# Reshaping a nanobody against TusB

The target was sulfurtransferase complex subunit TusB from Methanothermobacter.

Target sequence: MGSVGFLVTKSPSELSFKTFLDLLDIWCEEYLKVYLISNGIYAAMEGNRYSHTIREISRTGNVFARKEDLMARGITREMLIDGVEVLEGLDRVVVDIMENLDMVFTF

Starting nanobody, numbered sequentially rather than by an antibody scheme: EVQLVESGGGLVQPGRSLTLSCAASGFTFSRAVMGWYRQAPGKQRELVAAIILEFTYYADSVKGRFTISRDNAKNSIYLQMNSLRPEDTALYYCAARLRGARNWAYWGQGTQVTVSS

In silico complex, binder last:
């Protein structure tokens, strides 16, 4: 079983977000890591159209939202889908992308 | 076929500057994750800097001194190295992770940087 990473910078309202969801479905049996940064953090908010999908992934602890992007938009932990992990900085993301993940997609 | 070709290395005195270049071909450059690694004699290869979309990363040992940049029109990345120190002496490699590719990052042959008085 390999690992597949998704770096998502686009919000749920953007066209490329649907491509991200399609790829999630294709690779759903792999170990998934989803990094939500920039406008991608809106996918981590409770009540968005795709909250159910994100919640299912996050139960394994594989969905991250970047703290700096949340703070810039005034988003608090209480507004997030349960199970989304808040990540400080980008160091862990870069190391995973360059060294640890078997496959990487960016949006 | 994927090719990464580094250039710009050399022998320089401490405190001086160098710019490394990496020319890439054989893949969709704008979608790749690119970076610079270095390996000093007797040490493991270490990530120095990376560029992912609009985001950059630097190892603590080079922050404030090195700058990575990308030119999509020339299919190239660069590493501007300022205030060079003897401990920056290493073979510097360009590396790429292709979007959606399974397997290891692709590597260039390396360009030697030697910082010595």
């Amino acid at each position: 079983m390999g690992s597949v990473g998704f770096l998502v910078t686009k919000s749920p309202s953007e066209l490329s977000f649907k491509t991200f969801l399609d790829l999630l479905d294709i690779w759903c049996e792999e170990y998934l890591k989803v990094y939500l940064i920039s406008n991608g953090i809106y996918a981590a908010m409770e009540g968005n159209r795709y909250s159910h999908t994100i919640r299912e992934i996050s139960r394994t602890g594989n969905v991250f939202a970047r703290k700096e992007d949340l703070m810039a938009r005034g988003i608090t932990r209480e507004m997030l889908i349960d199970g989304v992990e808040v990540l400080e900085g980008l160091d862990r993301v870069v190391v995973d992308i360059m060294e640890n993940l078997d496959m990487v997609f960016t949006f | 076929e994927v090719q990464l070709v580094e250039s710009g290395g050399g022998l320089v005195q401490p405190g001086r500057s160098l710019t490394l270049s990496c020319a890439a071909s054989g893949f969709t450059f704008s979608r790749a994750v690119m970076g610079w690694y270095r390996q000093a004699p007797g040490k493991q290869r270490e990530l120095v800097a990376a560029i992912i979309l609009e985001f950059t990363y630097y190892a603590d040992s080079v922050k404030g001194r090195f700058t990575i940049s990308r030119d999509n029109a020339k299919n190239s990345i660069y590493l501007q190295m300022n205030s060079l120190r003897p401990e920056d002496t290493a073979l510097y490699y360009c590396a790429a992770r292709l979007r959606g590719a399974r397997n290891w990052a692709y590597w260039g042959q390396g360009t030697q940087v030697t910082v010595s008085s």

All structures and changes in binding were predicted by computation, and none was checked by experiment.

## 1. A101Q

Replacing A101 in the binder's CDR3 with glutamine left predicted affinity about the same. Both residues only grazed target D102 and M103, so the longer polar side chain found no real partner. The starting nanobody remained the parent sequence.

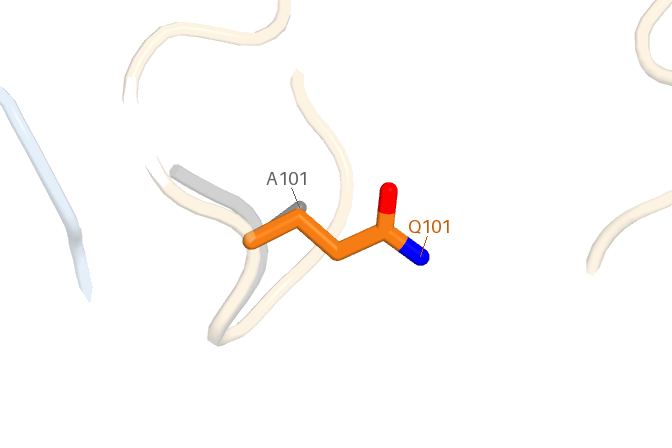
A101Q, with the old side chain gray and the new one orange; target residues, blue in other close-ups, were too distant to draw. Only one of the repeated predictions is pictured each time, with dashes for its possible hydrogen bonds; a bond that most other predictions lack is treated as absent in the text.

## 2. Y57W

With Y57W in CDR2, predicted affinity increased. Tyrosine had rested against target D91 and V94. Tryptophan kept those contacts, reached target L90 and donated a hydrogen bond to D91. Its broad ring and NH group probably suited this patch, where hydrophobic side chains adjoined an acidic one. This design became the parent sequence.

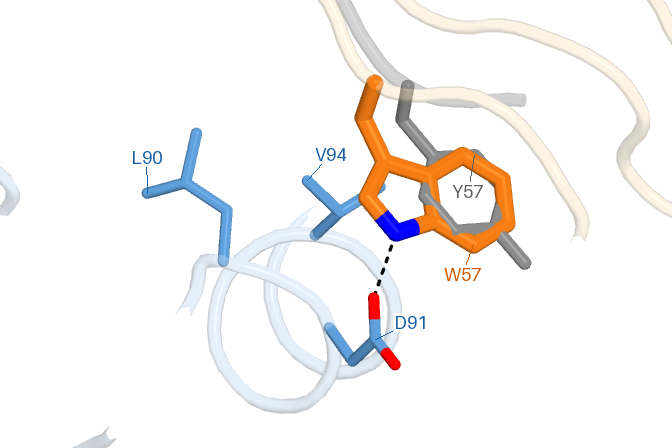
Y57W beside target L90, D91 and V94.

## 3. T56L

The CDR2 replacement T56L made no appreciable difference to predicted affinity. Leucine, like threonine, only brushed target L90, so the extra hydrophobic surface added no packing. The parent sequence was kept.

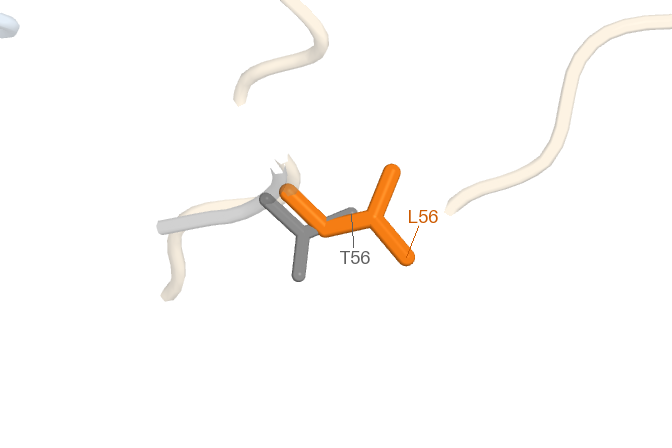
T56L, with no target residue near enough to draw.

## 4. W104G

The design carrying W104G in CDR3 was expected to be a stronger binder, and it became the parent sequence. Neither residue made lasting contact with the target, although binder R97 regained packing against target M98 that had disappeared with Y57W. Removing the bulky ring may have let the loop settle differently, but the contacts did not establish a cause.

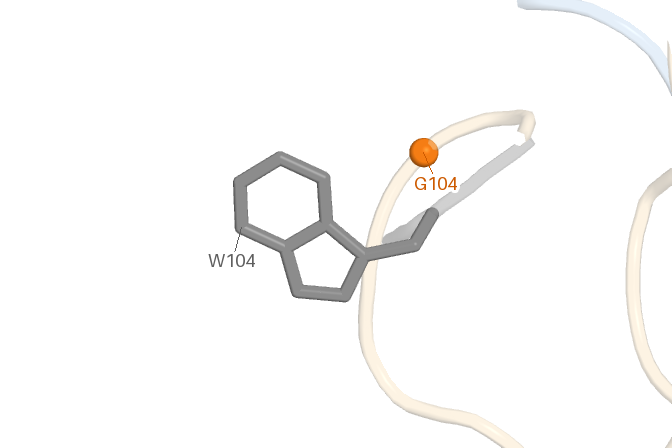
W104G, with no target residue within drawing distance.

## 5. R97Y

Predicted affinity fell sharply with R97Y in CDR3, and the replacement was dropped. Arginine had hydrogen-bonded to the backbone of target I97, L101 and D102 while lying against M98. Tyrosine engaged only M98, through packing and a bond to its backbone, and binder Y37 lost its hold on target E99. Arginine can donate hydrogen bonds in several directions, which likely suited the backbone carbonyls at this helix end better than a lone hydroxyl.

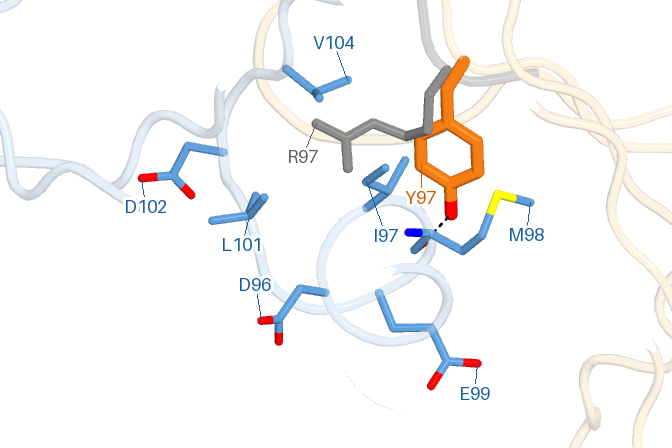
R97Y among target D96, I97, M98, E99, L101, D102 and V104.

## 6. G35V/R99Y/G100I/R102K

Combining G35V in CDR1 with R99Y/G100I/R102K in CDR3 caused a large decrease in predicted affinity. V35 gained packing on target M98, and I100 touched target F105 while keeping the backbone bond to V104. However, Y99 lost arginine's hydrogen bond to the target T106 backbone, and K102 lost the salt bridge to target E30 despite its positive charge. No single replacement could be blamed, and none was kept.

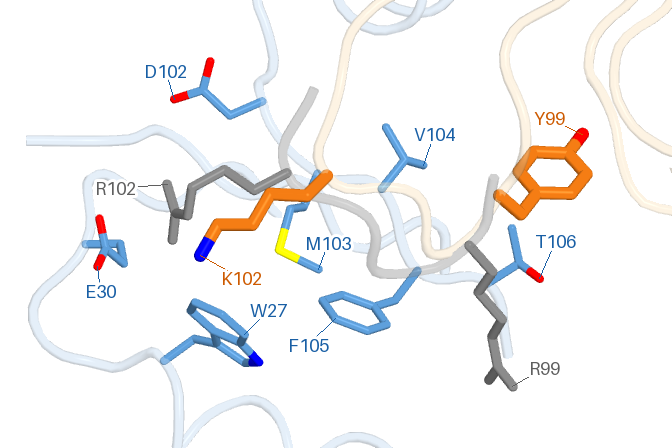
R99Y/R102K with target W27, E30 and D102 through T106.

## 7. T56F/W57F/R97Y/L98M

The design with T56F/W57F in CDR2 and R97Y/L98M in CDR3 was expected to be a much weaker binder and was set aside. Its placement on the target was too uncertain to assign new contacts. R97Y had already been damaging alone and plausibly contributed again.

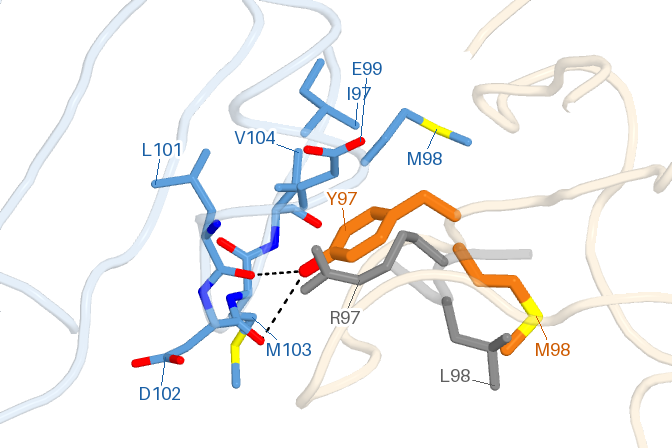
R97Y/L98M with target I97, M98, E99 and L101 through V104.

## 8. F55Y/L98Q/G100S/R102K

Predicted affinity decreased steeply when F55Y in CDR2 accompanied L98Q/G100S/R102K in CDR3. Y55 left target T9, stayed on I37, reached R66 and L90, and hydrogen-bonded to D69. Meanwhile, S100 traded the backbone bond with target V104 for contact with F105, and K102 gave up the salt bridge to target E30. The losses may have outweighed the new CDR2 contacts, so the parent sequence stood.

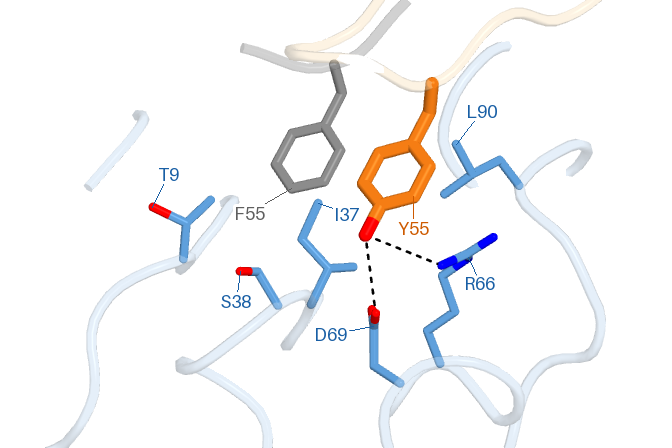
F55Y surrounded by target T9, I37, S38, R66, D69 and L90.

## 9. T28A

After T28A in CDR1, predicted affinity was essentially unchanged. Neither threonine nor alanine engaged the target consistently, so trimming the side chain removed nothing from the interface. The replacement was not carried forward.

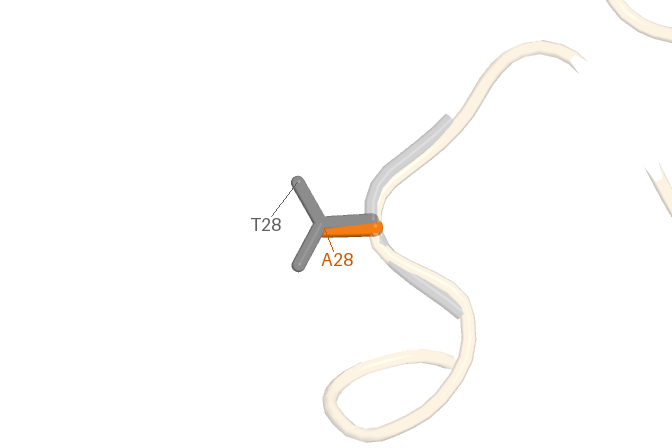
T28A, with no target residue close enough to show.

## 10. I52V/R97N/R99H/G100Y

A large fall in predicted affinity followed I52V in CDR2 together with R97N/R99H/G100Y in CDR3. The shorter V52 scarcely reached target V94 and I97, where isoleucine had packed. N97 kept only the hydrogen bond to the target I97 backbone, and Y100 lost the backbone bond to target V104. H99 still engaged target F105 and T106, but apparently could not offset these losses. The design was discarded.

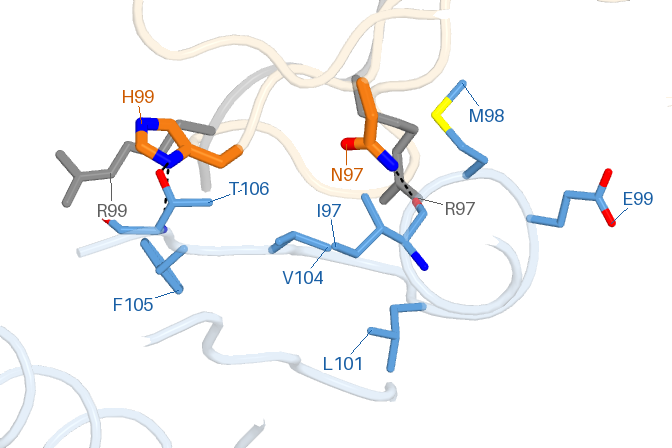
R97N/R99H with target I97, M98, E99, L101, V104, F105 and T106.

## 11. G100T

On its own, G100T in CDR3 greatly decreased predicted affinity. Glycine's backbone had hydrogen-bonded to that of V104 in a target strand, whereas threonine made no persistent target contact. Binder R97 also slipped off target M98. A branched side chain restricts backbone angles and takes up room, which may have hindered the loop's close fit along the strand. The parent sequence kept G100.

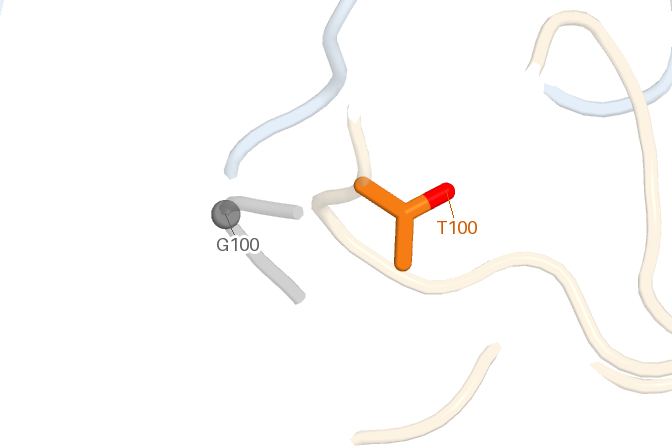
G100T, with the old binder overlaid on the new pose and no target residue near enough to draw.

## 12. W57Y

Predicted affinity fell when W57Y restored the original CDR2 residue. Tyrosine still lay against target D91 and V94, but the L90 contact and the hydrogen bond to D91 disappeared. This mirrored design 2 and supported the idea that those interactions explained the advantage of tryptophan, which was retained.

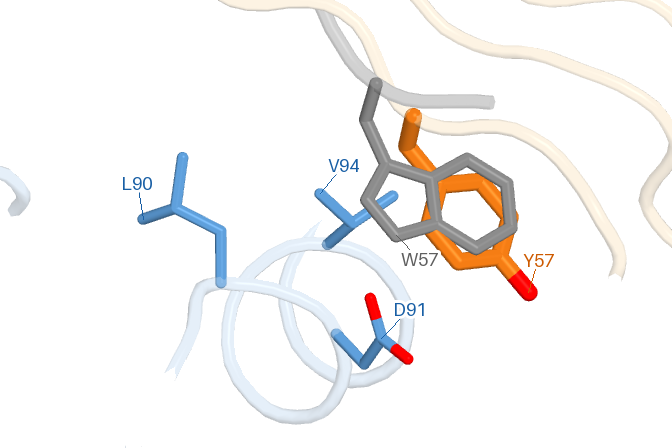
W57Y next to target L90, D91 and V94.

## 13. R97F

The R97F design, altered in CDR3, was expected to bind far more weakly and was not kept. Phenylalanine preserved packing against target M98, but its ring could not reproduce arginine's hydrogen bonds to the backbone of I97, L101 and D102. As with R97Y, binder Y37 lost contact with target E99. Bulk alone seemed a poor substitute for arginine's polar tip.

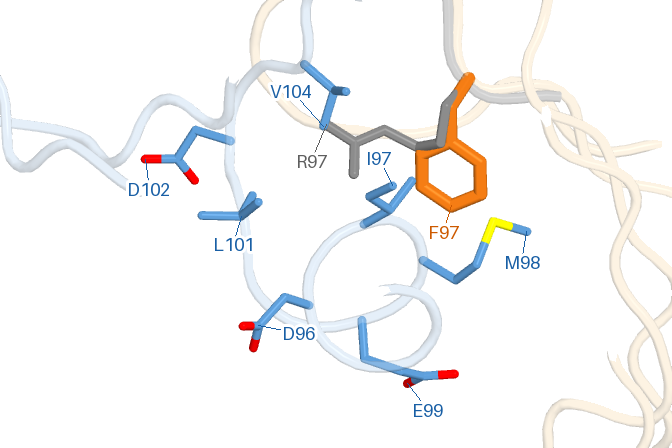
R97F among target D96, I97, M98, E99, L101, D102 and V104.

## 14. E54Q/A95L/G100T/R102T

With E54Q in CDR2 and A95L/G100T/R102T in CDR3, predicted affinity fell far below that of the parent sequence, which was retained. Q54 and L95 merely skimmed target S38 and M98, respectively. T100 again lacked the backbone bond to target V104, and T102 lost arginine's contacts with target E30 and M103. Given its effect alone, G100T could have accounted for much of the decline.

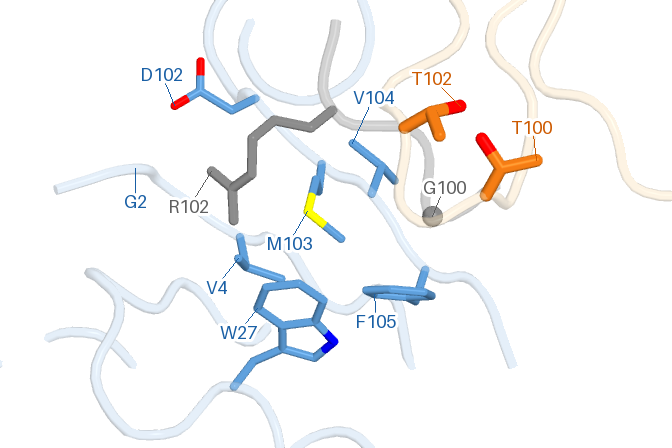
G100T/R102T with target G2, V4, W27 and D102 through F105.

## 15. G100I

The single CDR3 replacement G100I lowered predicted affinity substantially and was rejected. Isoleucine sat loosely by target M103, V104 and F105 without glycine's backbone bond, and neighboring binder R99 lost its bond to target T106. I100 had kept the V104 bond in design 6, so a side chain here did not forbid that pairing, but probably disturbed the loop's overall fit.

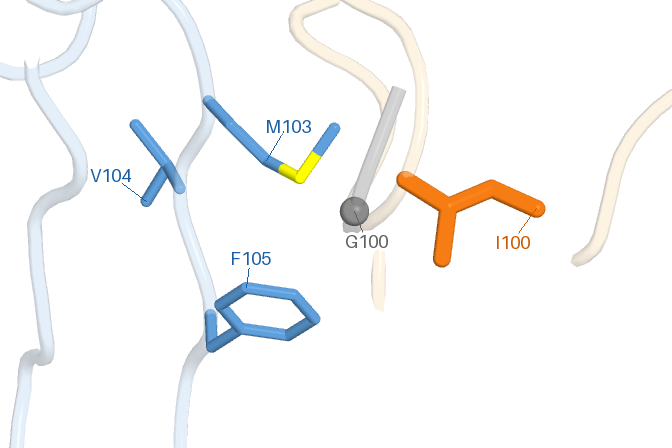
G100I beside target M103, V104 and F105.

## 16. V33A/L98I/R99F/A105D

Predicted affinity held roughly level with V33A in CDR1 and L98I/R99F/A105D in CDR3, leaving the parent sequence in place. A33 largely gave up valine's packing on target I97 and M98. F99 rested on target V104 and T106, replacing arginine's F105 contact and bond to the T106 backbone, while I98 and D105 had little or no contact. These changes were either tolerated or offset one another, and the contacts did not reveal which.

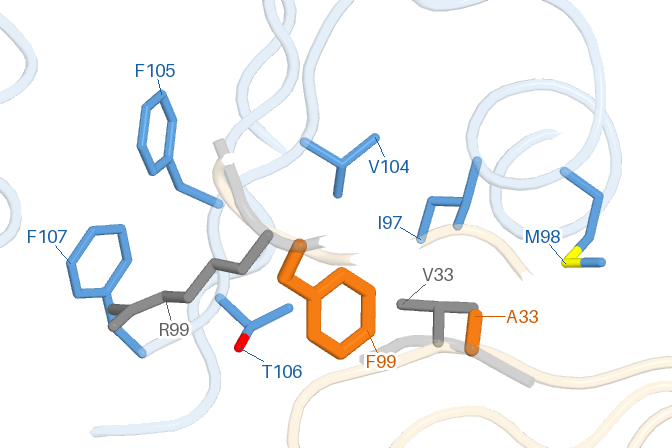
V33A/R99F with target I97, M98 and V104 through F107.

## 17. F55S

F55S in CDR2 gave a design expected to be a weaker binder. Phenylalanine had covered target T9 and I37, whereas serine made only glancing contact with I37, R66 and L90. Farther away, binder L47 and R97 lost packing on target M98, and binder R102 lost its salt bridge. A small polar residue probably left this hydrophobic patch underfilled, and F55 was kept.

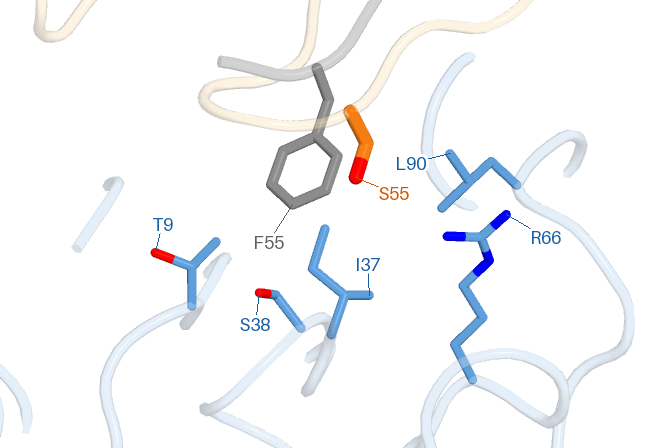
F55S near target T9, I37, S38, R66 and L90.

## 18. R102Y

Predicted affinity scarcely moved with R102Y in CDR3, so the parent sequence stayed. Tyrosine gave up the salt bridge to target E30, kept contact with M103 and added packing on target D102. The salt bridge therefore appeared dispensable, at least when other contact replaced it.

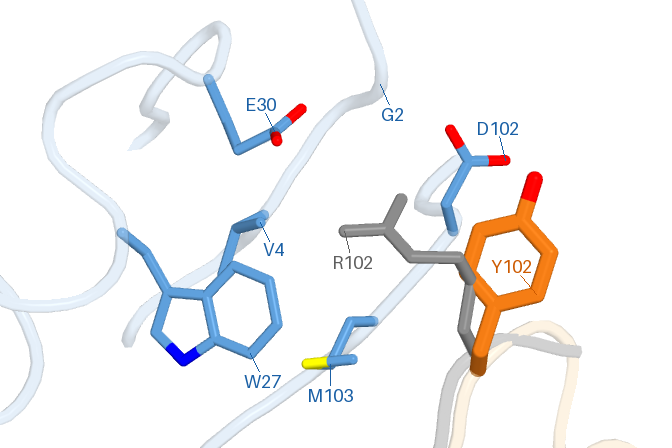
R102Y with target G2, V4, W27, E30, D102 and M103.

## 19. V33A/T56K/A101Q/N103G

Predicted affinity rose with V33A in CDR1, T56K in CDR2 and A101Q/N103G in CDR3, and all were carried forward. G103 formed a backbone hydrogen bond with target D102, which N103 had made in the starting nanobody but did not hold in the parent sequence. A33 loosened contact with target I97 and M98, K56 had no stable partner, and Q101 remained peripheral. Glycine's flexibility may have helped the backbones pair, but N103G was never tested alone and could not be given the credit.

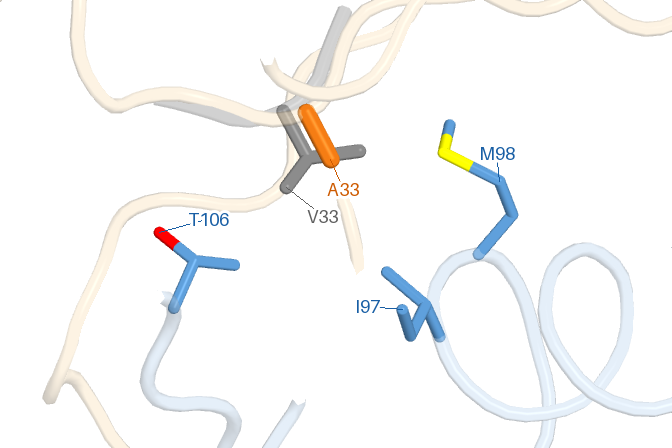
V33A near target I97, M98 and T106.

## The resulting nanobody

Design 19 was the best overall. It carried V33A/T56K/Y57W/A101Q/N103G/W104G and was expected to be a far stronger binder than the starting nanobody, with a confidently modelled interface.

Final sequence: EVQLVESGGGLVQPGRSLTLSCAASGFTFSRAAMGWYRQAPGKQRELVAAIILEFKWYADSVKGRFTISRDNAKNSIYLQMNSLRPEDTALYYCAARLRGQRGGAYWGQGTQVTVSS

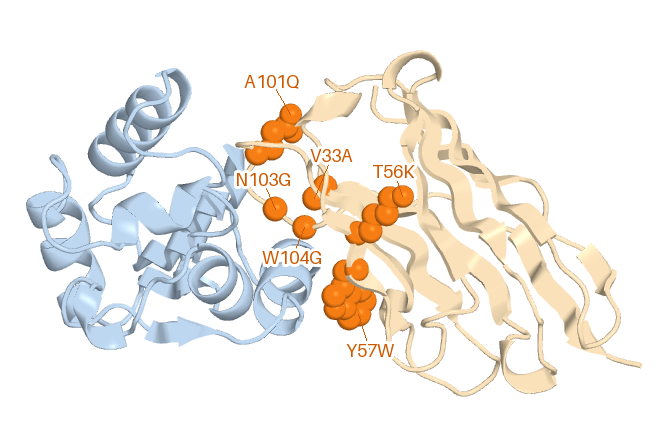
The final complex, with the target pale blue, the binder pale orange and side chains that differed from the start as orange spheres.

## What TusB wanted from a binder

The predictions favored large aromatic side chains in CDR2: tryptophan at binder position 57 against target L90, D91 and V94, and phenylalanine at 55 against target T9 and I37. Binder I52 and framework L47 added hydrophobic contact with the target helix, and framework Y37 hydrogen-bonded to target E99, though none of these was varied alone.

In CDR3, the predictions favored hydrogen bonds to the target's backbone. That meant arginine at binder position 97 to reach target I97, L101 and D102, and glycine at 100 to pair with target V104. Glycine was also favored at binder position 104 and possibly at 103, while positions 99 and 102 could accept aromatic residues in some designs.

The replacements to avoid were aromatic rings at binder position 97, a small polar residue at 55, and added side chains at 100, especially branched ones. Predicted affinity fell sharply in every design that replaced binder R97 or G100, whatever contacts it gained elsewhere.